Mutating a Minibinder Against a RelE/ParE Family Toxin

The target was a type II toxin-antitoxin system RelE/ParE family toxin from Mobiluncus mulieris.

Target sequence: MIWKTKYTGEAYKQLRKMDKTAARRVESYVNELSSLNDPRQRGKALTGVFGGLWRYQVGDYRVICKIIDGELTVIVIRIAHRSRAYRE

Starting binder sequence: MKKEEGYEKAKKELKKVYKESRKKKRDVLRKHPKLDSEEVRETVIHLSDMITLSKLLINALETGNKKFLEDVAGGLPEEGQKILKGYLEALQ

Computed backbone of the complex, before any changes:
Amino acid sequence: MIWKTKYTGEAYKQLRKMDKTAARRVESYVNELSSLNDPRQRGKALTGVFGGLWRYQVGDYRVICKIIDGELTVIVIRIAHRSRAYRE
Amino acid sequence: MKKEEGYEKAKKELKKVYKESRKKKRDVLRKHPKLDSEEVRETVIHLSDMITLSKLLINALETGNKKFLEDVAGGLPEEGQKILKGYLEALQ
């Protein structure tokens, strides 16, 4: 089964700003998700008000996705470096 | 619920999520400054995601970025839909 992948404008901006090797690694990882029977085989579900979104770890980056079963679509919402979580 | 009411209610609820998550994150970092435990690190990462997602949605509401709102909000579970329900209903 092949899932269609999309990036939000926010996620696309983040891809353009990040290290090129890391960006290719994220894109490759998302492409791998699209070939799974269920992309939820990897990563972790968010909880609470954002339940239903999924977080994936790709190197030092976190990738947050929305998975739409009825459209067989994975939408990348946000990409962020892991170290930003630990500030403050 | 009218468009303006739905917009203001959604923004208010997202600001609440933002503030509560920031407070919880600060408390966790204060109590565990060395981040020695994987459980603690995962908690901080989760709270950071709550903070940034709520902030992005607030910004999308304020700037009228309907595409981003639709991309994130469509198909959310009941809890997430409750926050955005009034605004999503008013987008028509």
């Amino acid at each position: 089964m092949i899932w269609k992948t999309k990036y939000t404008g926010e996620a696309y901006k983040q891809l353009r700003k990040m290290d090129k090797t890391a960006a290719r690694r994220v894109e490759s990882y998302v492409n791998e998700l699209s070939s799974l029977n269920d992309p939820r085989q990897r990563g972790k579900a968010l909880t609470g008000v954002f339940g239903g979104l999924w977080r994936y770890q790709v190197g030092d980056y976190r990738v947050i996705c929305k998975i739409i079963d009825g459209e067989l679509t994975v939408i990348v919402i946000r990409i962020a470096h892991r170290s930003r979580a630990y500030r403050e | 619920m009218k468009k303006e009411e739905g917009y203001e209610k959604a923004k208010k609820e997202l600001k609440k999520v933002y503030k509560e998550s920031r407070k919880k994150k600060r408390d966790v970092l204060r109590k565990h400054p060395k981040l020695d435990s994987e459980e603690v690190r995962e908690t901080v990462i989760h709270l950071s995601d709550m903070i940034t997602l709520s902030k992005l949605l607030i910004n999308a509401l304020e700037t009228g970025n309907k595409k981003f709102l639709e991309d994130v909000a469509g198909g959310l579970p009941e809890e997430g839909q409750k926050i955005l329900k009034g605004y999503l209903e008013a987008l028509q």

Binding was never measured; all structures and outcomes described here are computed predictions.

Trial 1. Benchmarked against the starting design, the G80Y variant ranked far lower for predicted binding. Gly80, in binder helix 4, had only grazed target Val49, and with tyrosine there the binder could not be placed reliably. A large ring may not fit so close to this target loop. The starting design remained the running best.

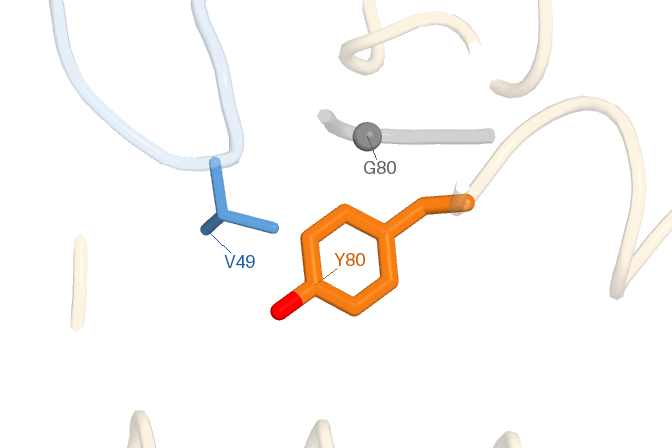
G80Y near target Val49, with the old residue in gray, the new in orange and the target in blue. The close-ups each come from a single predicted structure, whose polar contacts are dashed; the discussion ignores those that don't recur across predictions.

Trial 2. As a variant of the running best, M50H with T52I was predicted to be a stronger binder. In binder helix 2, His50 kept methionine's packing against target Phe50 and added a hydrogen bond to the backbone of target Thr47. Ile52 lay against target Arg78, as threonine had. The new bond or the larger nonpolar surface at position 52 could have helped, but their effects were not separated. Both mutations were carried forward.

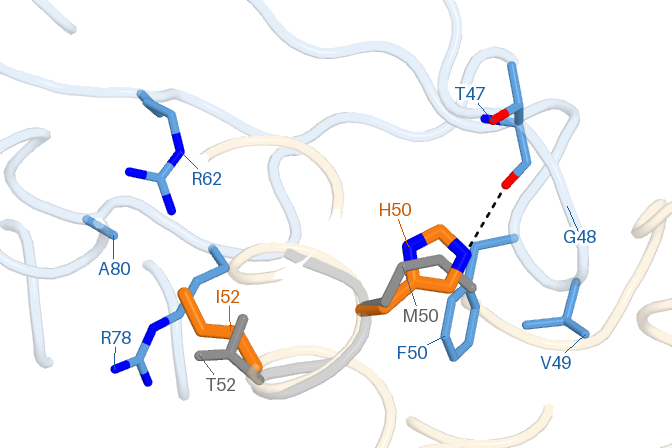
M50H and T52I, with target Thr47, Phe50 and Arg78.

Trial 3. Weaker binding was computed for S48V. Ser48, in binder helix 2, had formed a hydrogen bond with target Arg62 and rested against target Ala85. Valine preserved the Ala85 contact but had no hydroxyl to offer the arginine, which may explain the decline.

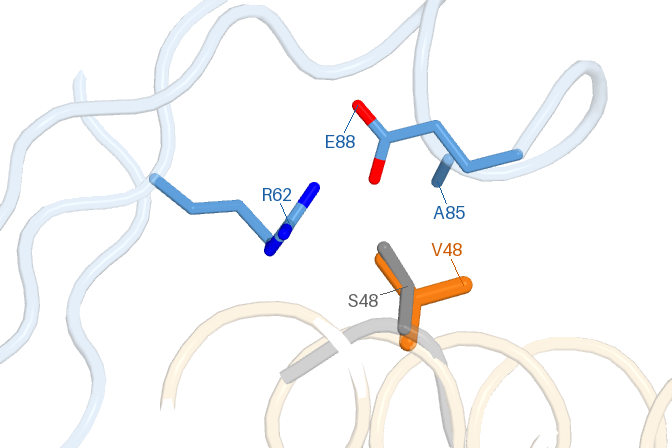
S48V, with target Arg62, Ala85 and Glu88.

Trial 4. L56W was strongly unfavorable for predicted binding. Leu56, in binder helix 2, had touched target Glu10 and Arg78, and tryptophan reached target Gln14 and Ile77 as well. Farther away, binder Glu79 lost contact with target Gly48. The bulky indole may have shifted how the binder sat, though the contacts did not explain so large a drop.

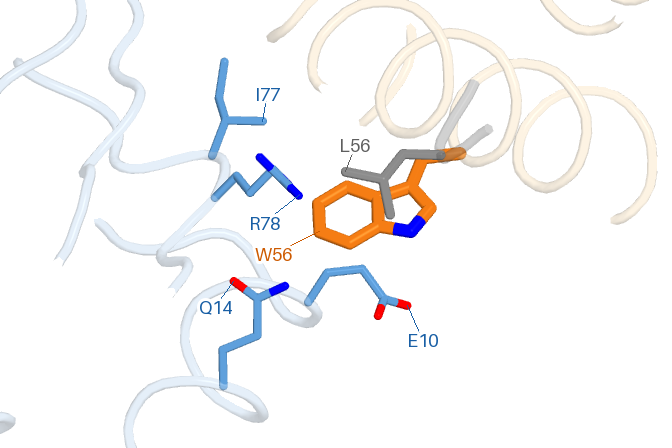
L56W among target Glu10, Gln14, Ile77 and Arg78.

Trial 5. Compared with the running best, the L53Y variant ranked far lower for predicted binding. The binder's Leu53, in helix 2, had nestled against target Phe50, Leu53 and Ile64. With tyrosine, no dependable arrangement of the complex emerged. This hydrophobic patch probably could not accommodate a long, rigid side chain with a polar tip.

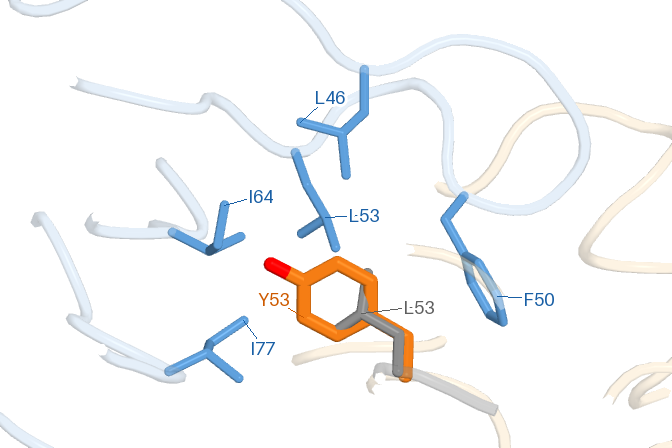
L53Y, with target Phe50, Leu53 and Ile64.

Trial 6. The variant carrying H50K and I51L was predicted to be a weaker binder. In binder helix 2, Lys50 still leaned on target Phe50 but lacked histidine's hydrogen bond to the target Thr47 backbone. Binder position 51 had no consistent target contact with either side chain. The missing bond was a plausible cause, although an effect of I51L within the binder could not be excluded.

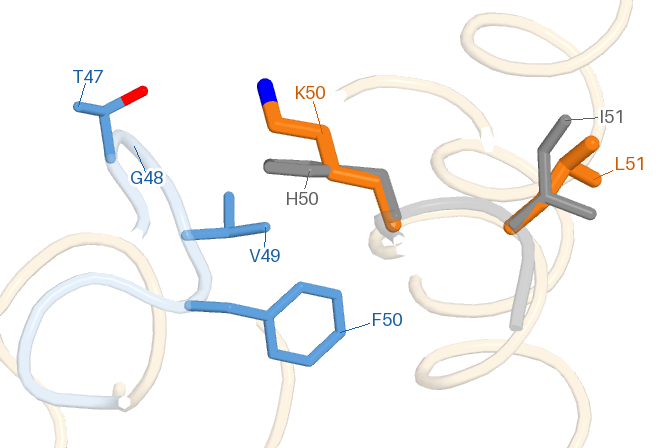
H50K and I51L, with target residues Thr47 through Phe50.

Trial 7. For H50L, the computed result was weaker binding. Leucine likewise kept the contact with target Phe50 and gave up the bond to target Thr47. New packing elsewhere, including binder Val17 against target Val49, did not compensate. This single mutation suggested that histidine suited the site because its ring could both pack and bond to the loop backbone.

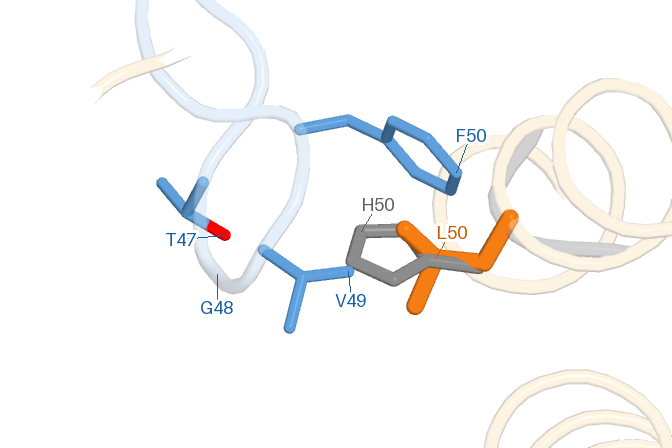
H50L beside target Thr47, Gly48, Val49 and Phe50.

Trial 8. Together, K25M and D49H were strongly unfavorable for predicted binding. Asp49, in binder helix 2, had formed salt bridges with target Arg55 and Arg62; histidine touched both arginines without pairing with their charges. In binder helix 1, Met25 exchanged lysine's hydrogen bond to the target Ala85 backbone for packing against target Tyr86. Removing the arginines' acidic partner was probably costly, but neither mutation was tried alone.

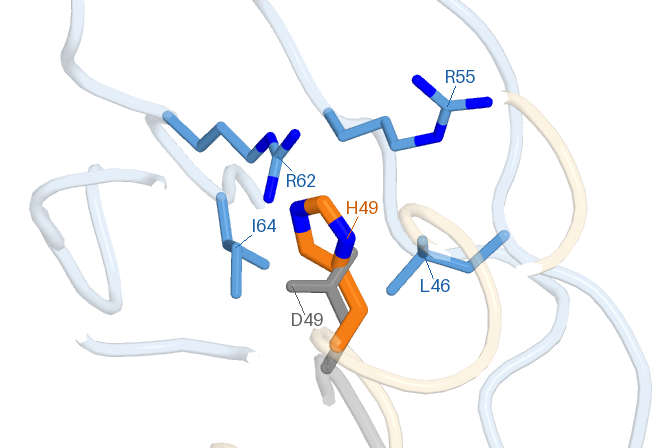
D49H among target Leu46, Arg55, Arg62 and Ile64.

Trial 9. Against the running best, the variant with G75D and P77Y ranked lower for predicted binding. Both positions lay in the binder loop after helix 3. Asp75 made a salt bridge with target Lys66, which glycine had scarcely reached. Tyr77 kept proline's contact with target Gly51, added a backbone hydrogen bond to it and touched target Gly52. However, the binder's Gly74 backbone lost its bond to Lys66. Glycine and proline may have supported a loop shape worth more than the added contacts.

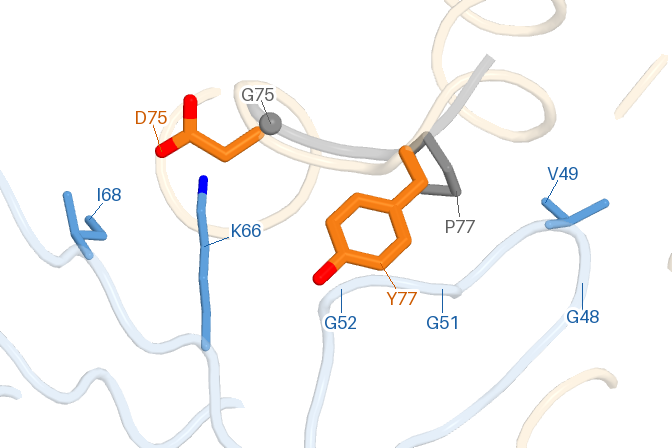
G75D and P77Y, with target Gly51, Gly52 and Lys66.

Trial 10. With H46N and H50L, the design was expected to be a weaker binder. In binder helix 2, Asn46 retained histidine's packing and hydrogen bonding with target Thr47 and also bonded to its backbone. Leu50 again touched target Phe50 but lost the backbone bond to Thr47. Supplying such a bond from position 46 apparently could not make up for replacing His50.

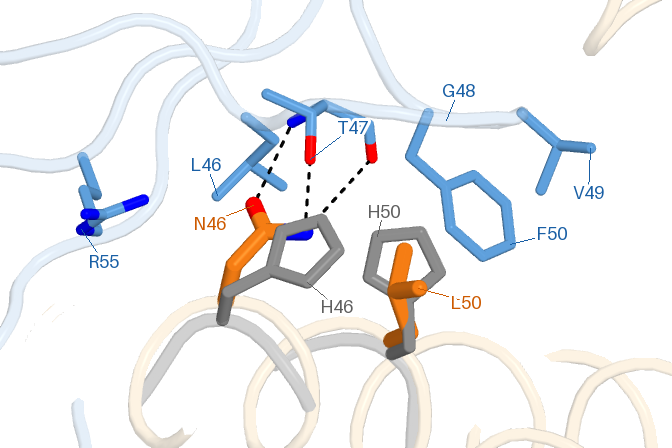
H46N and H50L, with target Thr47, Phe50 and Arg55.

Trial 11. The computation for S48E gave weaker binding. Glutamate replaced serine's hydrogen bond to target Arg62 with a salt bridge and bonded to target Tyr86. Yet it no longer touched target Ala85, binder Lys25 lost its bond to that residue, and binder Asp49 lost contact with target Ile64. Taken with S48V, this suggested that the position needed a side chain both small and polar.

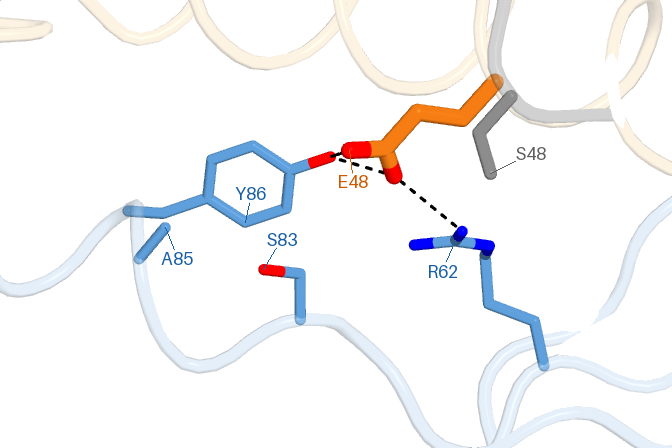
S48E, with target Arg62, Ala85 and Tyr86.

Trial 12. E79Y was roughly neutral for predicted binding. Glu79, in binder helix 4, had lain against target Gly48 and Val49, whereas tyrosine touched only Val49. That valine gained contact with binder Val17 and Pro77 and lost it with binder Ile83. The gains and losses may have balanced, and the mutation was not kept.

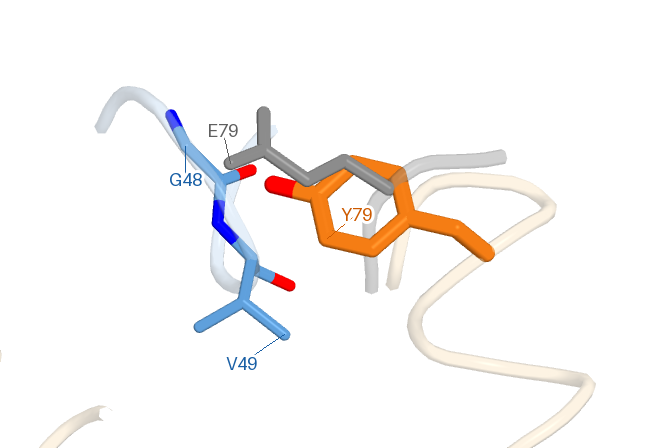
E79Y beside target Gly48 and Val49.

Trial 13. Benchmarked against the running best, the L53Q variant ranked lower for predicted binding. Glutamine still met target Phe50 and Leu53 but lost leucine's contact with target Ile64. Its polar amide was probably a poor match for this nonpolar patch, even though its size was close to that of leucine.

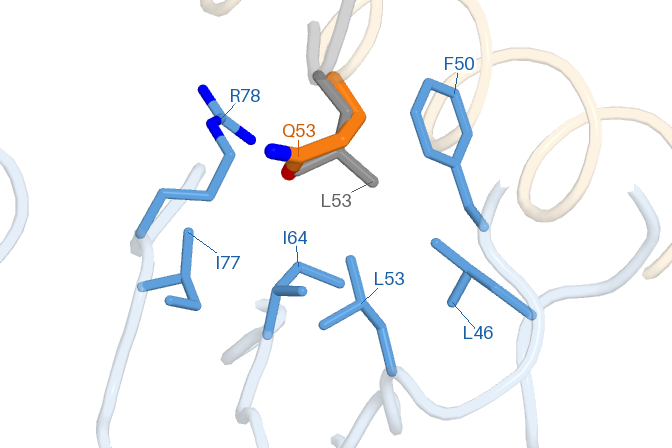
L53Q, with target Phe50, Leu53 and Ile64.

Trial 14. As a variant of the running best, E70K was predicted to bind about equally well. Position 70, in binder helix 3, only brushed target Lys66 with either side chain. The charge was presumably too peripheral for its reversal to matter, and Glu70 was retained.

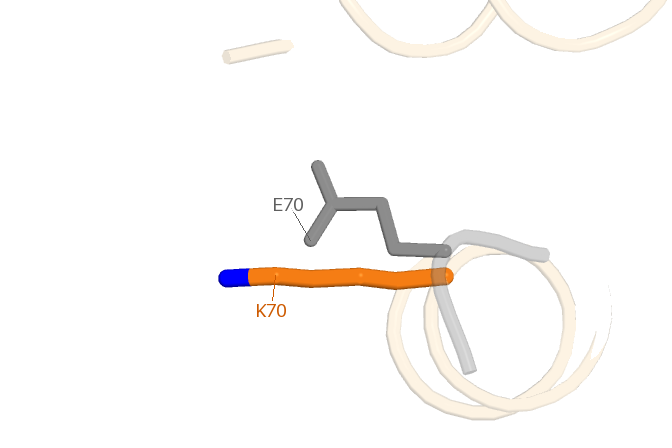
E70K, with no target residue near enough to be drawn.

Trial 15. Weaker binding was computed for F68W. In binder helix 3, tryptophan rested on target Thr8 and Ile77 just as phenylalanine had. Elsewhere, binder Gly74 lost its bond to target Lys66, and binder Glu79 parted from target Gly48. The larger ring found no new partner and may have nudged the neighboring loop.

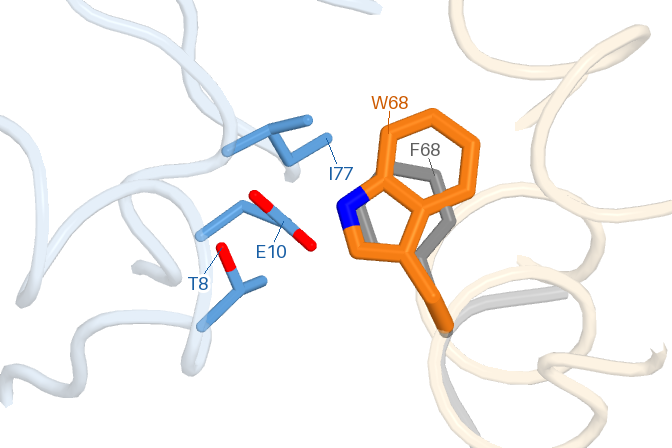
F68W, with target Thr8, Glu10 and Ile77.

Trial 16. E20K was favorable for predicted binding. Neither glutamate nor lysine at this site in binder helix 1 made a lasting contact with the target, and the only new contact was between binder Asp71 and target Ile75. The contacts offered no clear explanation, though altered charge interactions within the binder were one possibility. The mutation joined M50H and T52I in the running best.

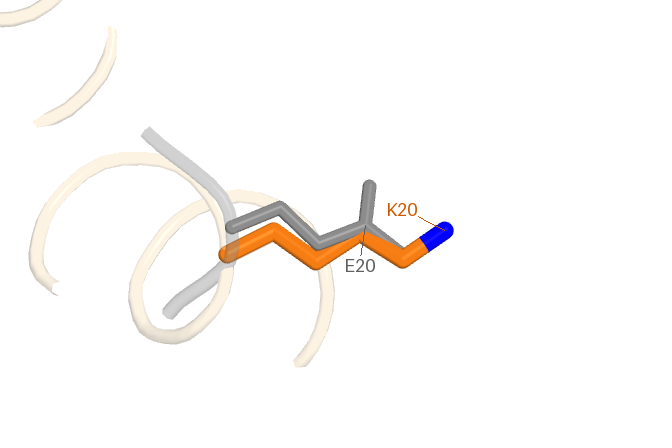
E20K, with no target residue near enough to be drawn.

Trial 17. Set against the new running best, the R41Y variant ranked lower for predicted binding. Arg41, in binder helix 2, had lain against target Tyr86. Tyrosine instead formed a hydrogen bond with target Arg82, and binder Val44 also lost touch with Tyr86. The packing around that target ring may have been worth more than the new bond.

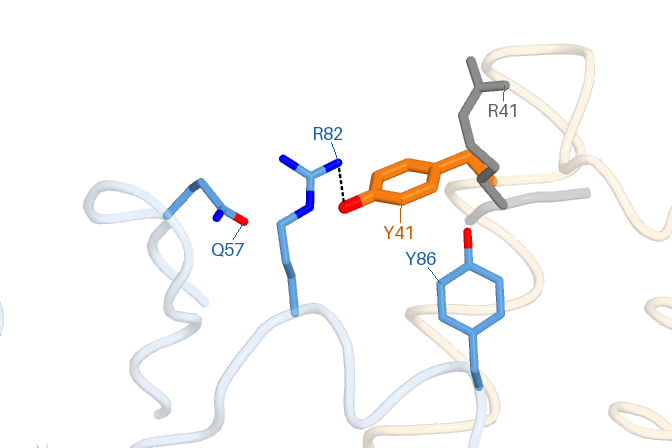
R41Y, with target Gln57, Arg82 and Tyr86.

Trial 18. The L53V variant was predicted to be a stronger binder. In the running best, leucine had touched target Phe50 and Leu53 but no longer Ile64; valine met all of them. Binder Leu14 and Val17 also reached target Phe50, and binder Ser48 regained its bond to target Arg62, although binder Arg41 and Phe68 lost some packing. A smaller hydrophobic side chain may have let helix 2 settle closer, consistent with the declines for bulky tyrosine and polar glutamine. The mutation was kept.

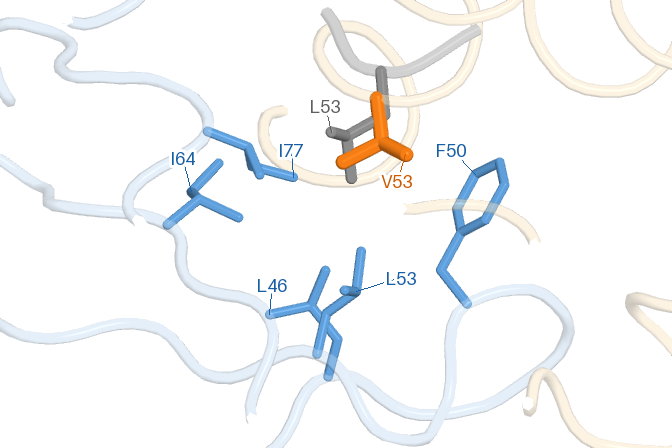
L53V, with target Phe50, Leu53 and Ile64.

The best design overall carried E20K, M50H, T52I and L53V. It ranked far above the starting design for predicted binding, and its interface was modelled with confidence.

Final binder sequence: MKKEEGYEKAKKELKKVYKKSRKKKRDVLRKHPKLDSEEVRETVIHLSDHIIVSKLLINALETGNKKFLEDVAGGLPEEGQKILKGYLEALQ

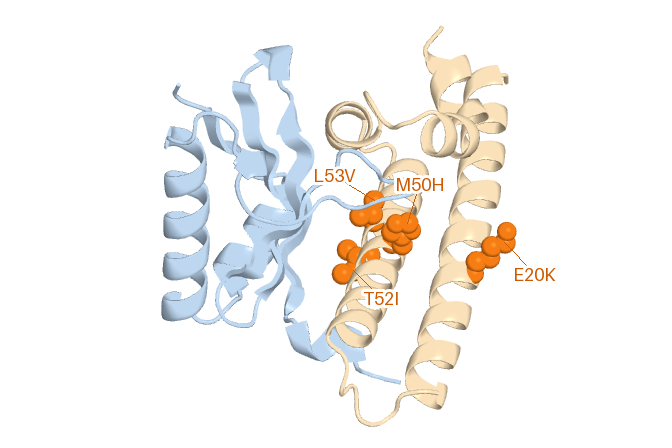
The final complex, with the target in pale blue, the binder in pale orange and the side chains that differ from the start as orange spheres.

For this target, the predictions favored an interface built around binder helix 2. On its polar side, acidic Glu42 paired with target Lys44 and Arg55, acidic Asp49 paired with target Arg55 and Arg62, and small, polar Ser48 bonded to Arg62. Binder His46 and His50 formed hydrogen bonds with target Thr47. On its nonpolar side, a compact valine at binder position 53 suited the patch of target Phe50, Leu53 and Ile64, while binder Ile52 and Leu56 lay along target Arg78. Away from the interface, lysine was preferred to glutamate at binder position 20.

The predictions argued against tyrosine at binder positions 41, 53 and 80, tryptophan at 56 and 68, a polar side chain at 53, larger side chains at 48, and loss of the hydrogen bond from 50. They also disfavored the paired replacements of Lys25 and Asp49 and of Gly75 and Pro77. Added bulk often brought new contacts without better predicted binding, so side chains that fitted the available space and preserved the existing polar pairings were the safer choice.